Engineer: The target is head decoration protein: MSSRQDFAPKLVGTTGQVTFEFLGELAVGETISTEVVTAAVYSGTDAAPSALIDGAAASSGTQVTQALTGGEEGVIYKLTCTITTSAGNTLVKTGFLAVIPDLP
The starting design is a 93-residue minibinder: MSEKEYKKYIKKYKKKMGNKFTSSLAGSKYFLKFAEYEKKGDEKKLVEAVKEMIEDYKKSGDEEAYMGKFEYAVYIAYKNDFKNLSKVLEELD

Here is the predicted structure of the unmutated complex.
């Protein structure tokens, strides 16, 4: 099962974090075993979209968190979170993250 | 939209952003529409899409689902100097 999420835009040059919630997709007692978040360009230009991903994803309870860094101004990234569970299921959530400039 | 106006919007956005990198399905289509219409330079369609988004927000009351799309529309208005879009966004602010 997968669903789509949108994230509030990240500011260029900042660090941030996204959270994927799987509570509604996990059975009682079912836990997250592995978790990976990847980034691809949906709109705009970025030759190395994987650079948005800052280190490994982490799970806590029914949530996966992923730190983010970098990002190209004006790009919309598609973030994909793939988990495996204690029951042997593979579940996927996707979301869109835009990167916008901060003009102090 | 001017740089001065954009700075005002981004300041408000930064104050609200905190750790709120969350989303809902209710707003998903608007990022895609905004990206498509910006690419085509279709300001009329952008204005229509923003107005549609605001009506959906009024029905749901879910600020978190729409906050990011609003700010992205602001960025589009600034980047492309879309004056009609800027006026609509200002009215909804």
């Amino acid at each position: 099962m997968s669903s789509r999420q949108d994230f509030a835009p990240k500011l260029v040059g900042t660090t941030g974090q996204v959270t994927f919630e799987f509570l509604g997709e996990l059975a009682v007692g079912e836990t997250i075993s592995t978790e990976v978040v990847t980034a691809a360009v949906y709109s705009g230009t970025d030759a190395a979209p994987s650079a948005l991903i800052d280190g490994a994803a982490a799970s806590s309870g029914t949530q996966v968190t992923q730190a983010l860094t970098g990002g190209e101004e004006g790009v919309i990234y598609k973030l994909t979170c793939t988990i495996t569970t204690s029951a042997g299921n593979t579940l996927v959530k996707t979301g869109f993250l835009a990167v916008i400039p901060d003009l102090p | 939209m001017s740089e001065k106006e954009y700075k005002k919007y981004i300041k408000k956005y930064k104050k609200k952003m905190g750790n709120k990198f969350t989303s809902s399905l209710a707003g998903s289509k608007y990022f895609l529409k905004f990206a498509e219409y910006e690419k085509k330079g279709d300001e009329k369609k952008l204005v229509e899409a923003v107005k549609e988004m605001i009506e959906d927000y009024k029905k749901s009351g879910d600020e978190e689902a729409y906050m990011g799309k609003f700010e992205y529309a602001v960025y589009i208005a600034y980047k492309n100097d879309f004056k009609n879009l800027s006026k609509v966004l200002e009215e909804l602010d």
How does it sit?

Analyst: Every structure and binding effect here is computed; none is measured. The binder's first helix lies against target Pro9, Leu11 and the tail from Ile100 to Pro104. Its strands meet the target's N-terminal stretch, its second helix reaches Tyr42 and Phe96, and its fourth lays tyrosines across Ile76, Ala98 and the tail.

Engineer: Where does K14Y, in the first helix, stand against the starting design?

Analyst: Behind it in predicted binding. Binder Lys14 rests against target Leu11 and forms a salt bridge with Asp102. Tyrosine cannot supply that charge, a likely cost, though the variant's placement is too uncertain to read contacts from.

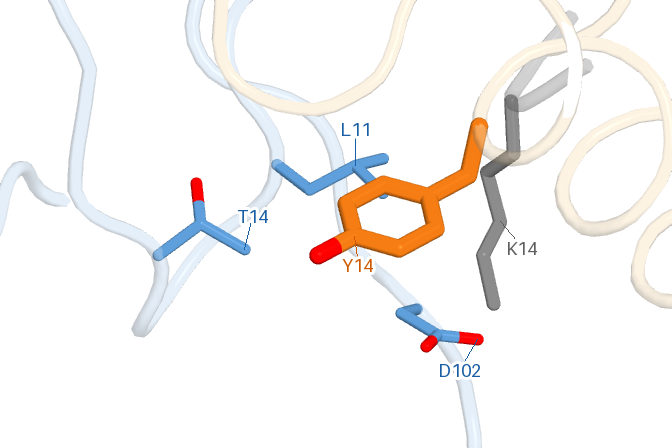
K14Y near target Leu11, Thr14 and Asp102, with the old side chain gray, the new one orange and target residues blue. Throughout, dashed lines are the polar contacts of just the one model drawn; a bond that most other predictions lack is treated as absent in the text.

Engineer: What happens to affinity with K7R, in the same helix?

Analyst: Predicted affinity rises, and this becomes the incumbent. Binder Lys7 lies along target Leu103 and Pro104, hydrogen bonding to the Pro104 backbone. Arginine keeps all that and also bonds to the Leu103 backbone. Its broad guanidinium group probably bridges neighboring carbonyls better.

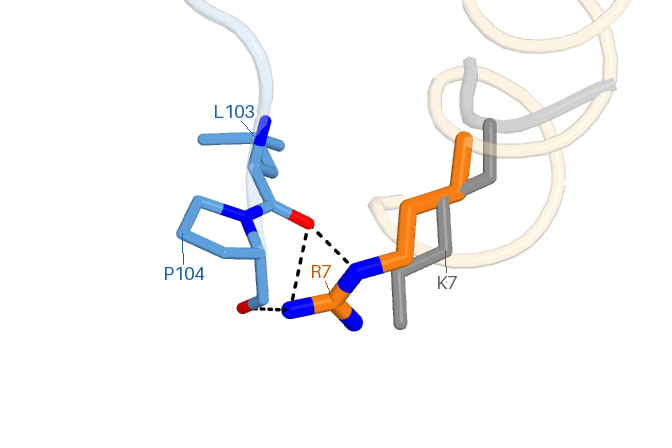
K7R beside target Leu103 and Pro104.

Engineer: Does M17F+L32N favor or disfavor binding?

Analyst: It strongly disfavors predicted binding. Binder Met17, in the first helix, only grazes target Ala8, while Leu32, in the second, nestles against target Tyr42 and Phe96. Polar asparagine seems ill suited to that aromatic patch, but the variant has no reliable pose, and either substitution could be responsible.

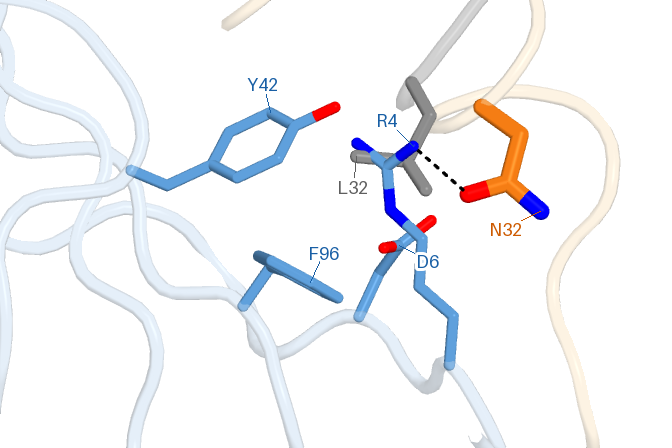
L32N with target Arg4, Asp6, Tyr42 and Phe96.

Engineer: How does K20N+T22N compare with the incumbent?

Analyst: It is predicted to come out ahead, and both substitutions carry forward. Binder position 20, in a loop, makes no lasting contact before or after. In the first strand, Asn22 brushes target Gln17 and Thr19, where threonine had no stable contact. Binder Ile10 also shifts from target Ile100 to Asp102. These small changes don't clearly explain the gain, and neither substitution can take sole credit.

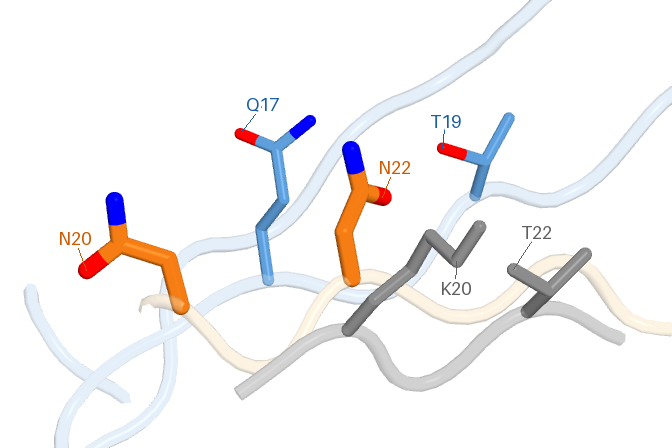
T22N and K20N with target Gln17 and Thr19, the old binder overlaid on the new pose.

Engineer: What does I10V+F31R do to affinity?

Analyst: Modelled affinity falls. At binder position 10, valine keeps target Leu11 but loses Asp102. In the second helix, Phe31 covers target Ile76, Phe96 and Ala98; arginine instead forms a salt bridge with Asp6 and hydrogen bonds to the Phe7 and Phe96 backbones. New polar bonds may not repay lost hydrophobic packing, but this trial cannot separate the substitutions.

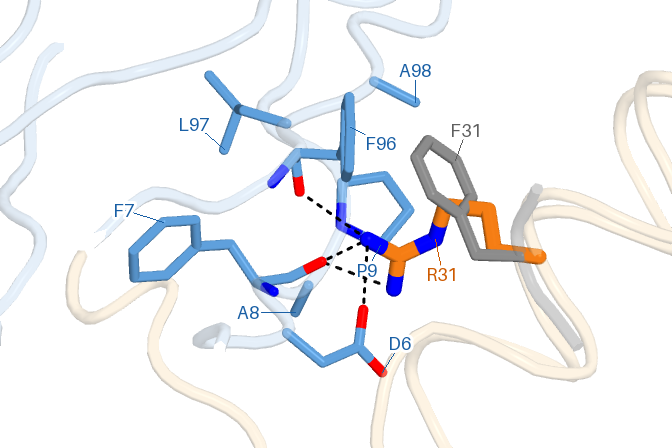
F31R with target Asp6 through Pro9 and Phe96 through Ala98.

Engineer: Does G68A help or hinder binding?

Analyst: It hinders predicted binding severely. Binder Gly68 sits in the loop before the fourth helix, just touching target Pro9. With alanine, no dependable placement emerges. The loop may need glycine's backbone freedom, or lack room for a methyl group.

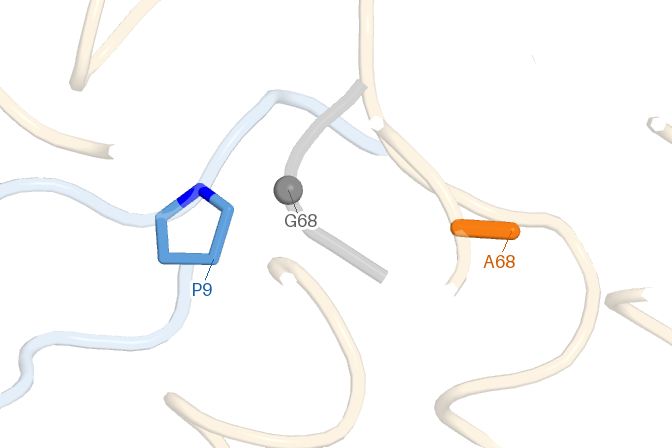
G68A near target Pro9, the variant overlaid on the earlier design's pose.

Engineer: Where does A26Q, in the second strand, stand?

Analyst: Behind the incumbent, by prediction. Binder Ala26 has no persistent target contact. Glutamine skims target Arg4 and Asp6, and binder Ile10 regains target Ile100, but binder Lys69 loses its salt bridge with Asp6. A longer side chain may unsettle the fit here.

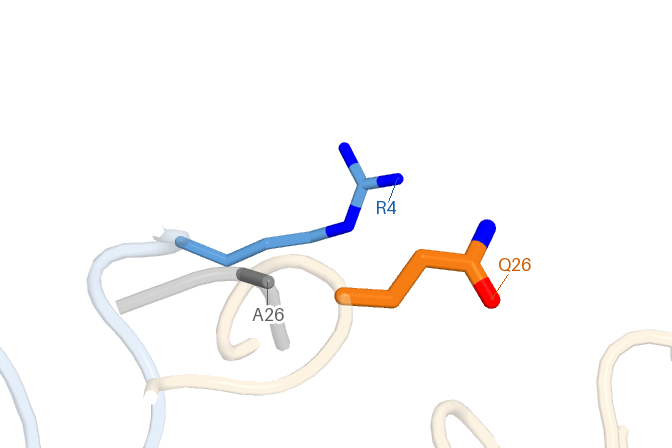
A26Q near target Arg4, the old binder overlaid on the new pose.

Engineer: What happens to affinity with K29S, in the loop after that strand?

Analyst: Computed affinity drops sharply. Binder Lys29 has no regular partner, and serine only glances off target Arg4. Farther away, binder Arg7 and Tyr13 lose hydrogen bonds to the backbones of target Leu103 and Pro9, although binder Lys14 gains one to Pro9 and Asn22 one to Thr19. The effect looks indirect, and local contacts don't explain its size.

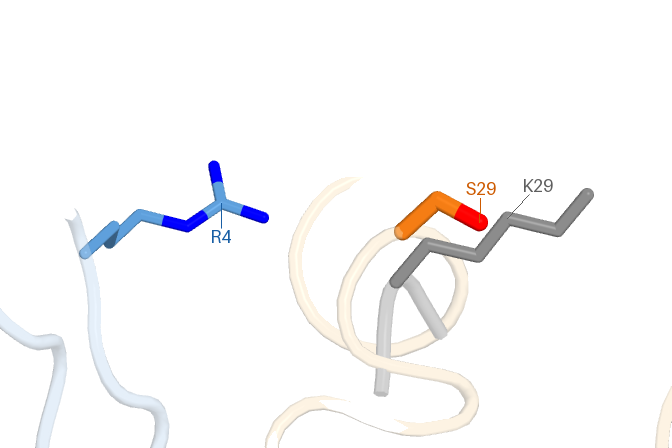
K29S beside target Arg4.

Engineer: Does G27A, in the second strand, favor binding or disfavor it?

Analyst: Neither, as far as the prediction shows, so the incumbent stays. Binder Gly27 lightly touches target Asp6, and alanine lightly touches Ser2 and Arg4 instead. Trading one marginal contact for another apparently changes little.

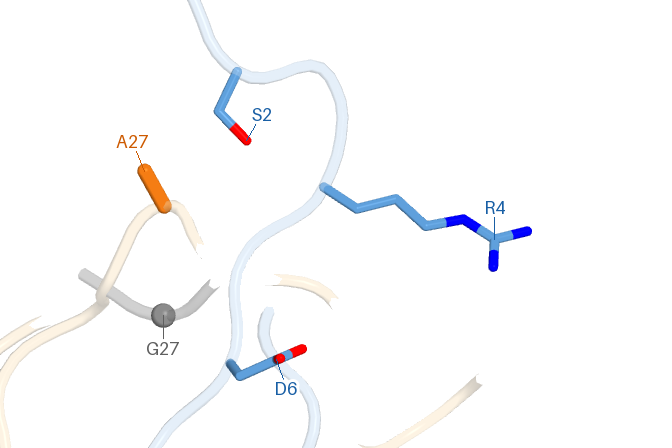
G27A with target Ser2, Arg4 and Asp6.

Engineer: How does A26R compare with the incumbent?

Analyst: It is predicted to be far behind. Like alanine, arginine finds no lasting target partner. Binder Asn22 gains a hydrogen bond to target Thr19, while binder Tyr13 loses its packing against Pro9. That hardly explains so large a drop, but together with glutamine it suggests long polar side chains suit position 26 poorly.

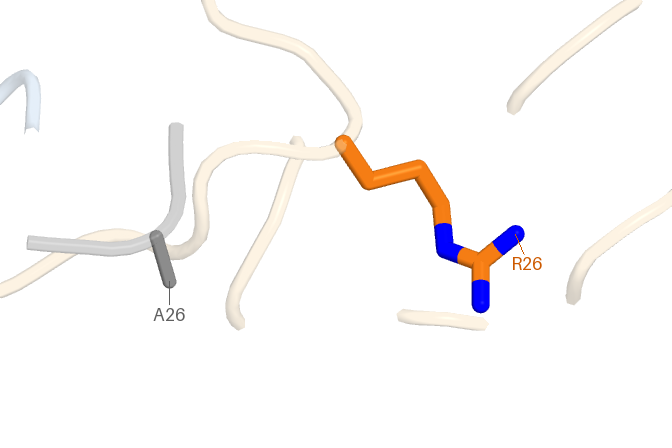
A26R, with the old binder overlaid on the new pose and no target residue close enough to draw.

Engineer: What does Y78T, in the fourth helix, do to affinity?

Analyst: Expected affinity falls steeply. Binder Tyr78 leans on target Leu103, and the threonine variant cannot be placed with confidence. Threonine is much shorter and less comfortable in a helix, so it plausibly gives the target's tail less support.

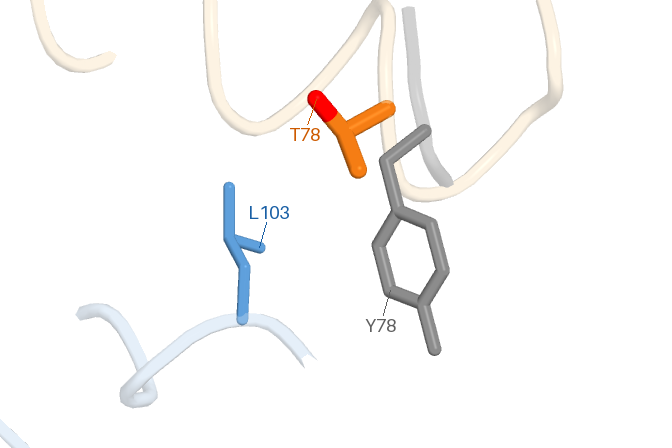
Y78T beside target Leu103.

Engineer: Is G27T favorable or unfavorable for binding?

Analyst: Favorable in the prediction, and it becomes the incumbent. Where binder Gly27 grazes target Asp6, threonine brushes Ser3, Arg4 and Gln5, and neighboring binder Ser28 gains a backbone-to-backbone hydrogen bond with Arg4. Beta-branched residues favor extended strands, so threonine may organize this pairing in a way alanine does not.

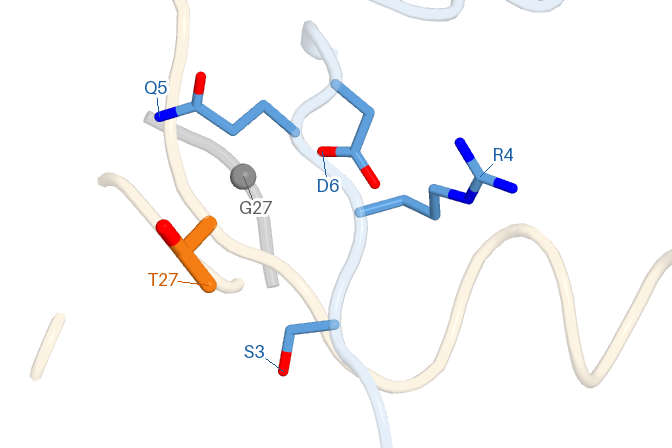
G27T alongside target Ser3, Arg4, Gln5 and Asp6.

Engineer: Where does I10V stand on its own?

Analyst: Behind the incumbent in modelled binding. Valine still touches target Leu11 and Asp102, but binder Phe21 loses its packing with target Ala8, Pro9 and Leu97. Binder Asn19, Phe21 and Asn22 gain hydrogen bonds to the target backbone, apparently without compensating. Isoleucine's extra carbon may help seat the interface, and valine may also have contributed to the earlier paired loss.

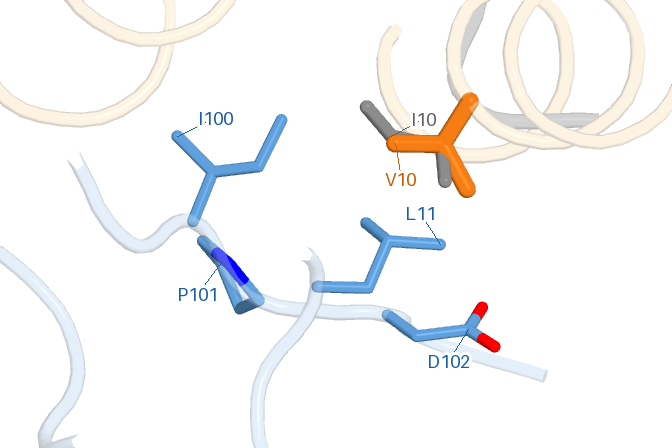
I10V with target Leu11, Ile100, Pro101 and Asp102.

Engineer: What happens to affinity with Y72L, in the fourth helix?

Analyst: Predicted affinity falls a long way. Binder Tyr72 lies against target Ala98 and Ile100, whereas leucine only skims Pro9 and Ala98. Binder Leu25 also loses its contact with target Phe7 and its backbone bond to Thr19. Leucine is hydrophobic too, so the ring's reach and flat shape probably matter.

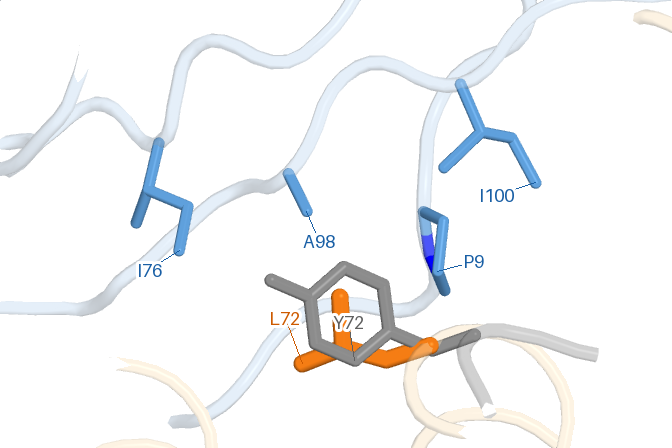
Y72L with target Pro9, Ile76, Ala98 and Ile100.

Engineer: Does Y57I, in the third helix, favor or disfavor binding?

Analyst: It heavily disfavors computed binding. Neither side chain keeps contact with the target, yet binder Leu25 loses target Asp6, binder Met67 loses target Ala8, and binder Ser28 loses its backbone bond to Arg4. Tyr57 may brace the binder's own fold and so position those residues.

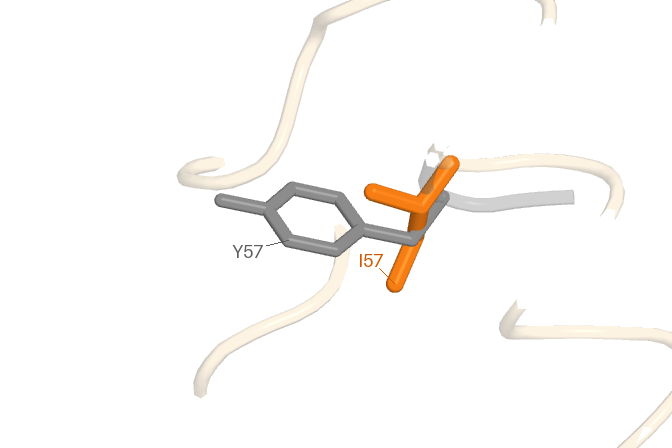
Y57I, with no target residue close enough to draw.

Engineer: How does M17Q compare with the incumbent?

Analyst: It trails in predicted binding. Binder Met17 just reaches target Pro9. Glutamine hydrogen bonds to that residue's backbone, and binder Ser28 gains contact with target Gln5. The contacts don't explain the loss, though burying an amide costs hydration that one bond may not repay.

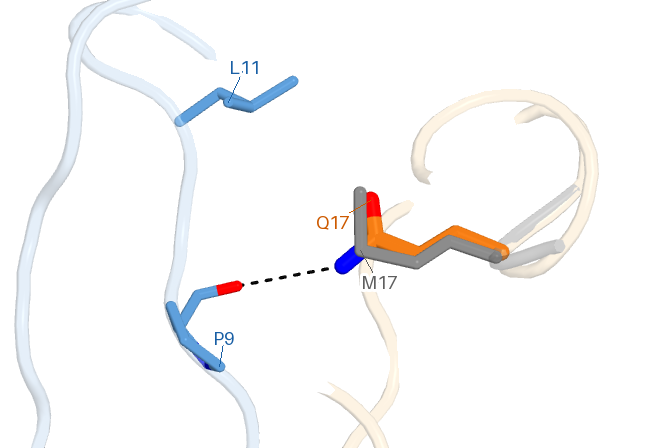
M17Q with target Pro9 and Leu11.

Engineer: Which design is best overall?

Analyst: The one carrying K7R+K20N+T22N+G27T, which is predicted to bind far better than the start, with a confidently modelled interface: MSEKEYRKYIKKYKKKMGNNFNSSLATSKYFLKFAEYEKKGDEKKLVEAVKEMIEDYKKSGDEEAYMGKFEYAVYIAYKNDFKNLSKVLEELD

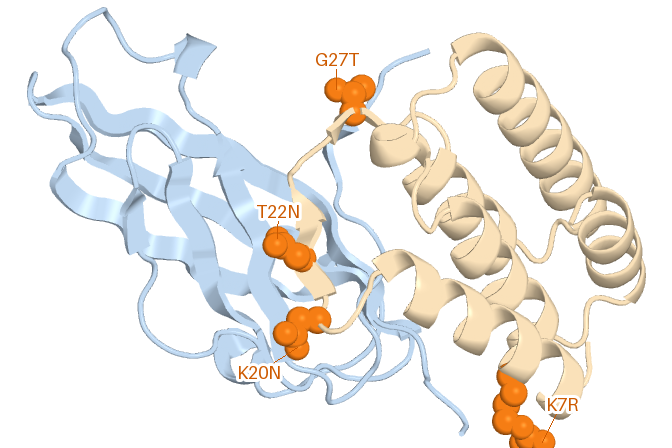
The final complex, with the target pale blue, the binder pale orange and side chains that differ from the start as orange spheres.

Engineer: What does this target want from a binder?

Analyst: The predictions favor a hold on both ends of the target chain. At its C-terminal tail, that means binder Arg7 for hydrogen bonding, positive Lys14 for target Asp102, isoleucine at binder position 10, and aromatic Tyr72 and Tyr78. Binder Tyr6 and Tyr75 also contact the tail, but are not varied.

Toward the N-terminus, they favor backbone pairing through binder Phe21, Ser23, Leu25, Ala26 and Ser28, with strand-friendly Thr27, and Asn20 and Asn22 as a pair. Binder Lys69 pairs with target Asp6. Hydrophobic binder Phe31 and Leu32 cover the patch around target Phe96, though their substitutions appear only in combinations.

They argue against shrinking the packing side chains, lengthening binder Ala26, or trading nonpolar residues for polar ones just to add a hydrogen bond. They also favor keeping binder Met17, Lys29, Tyr57 and Gly68, despite how little these touch the target.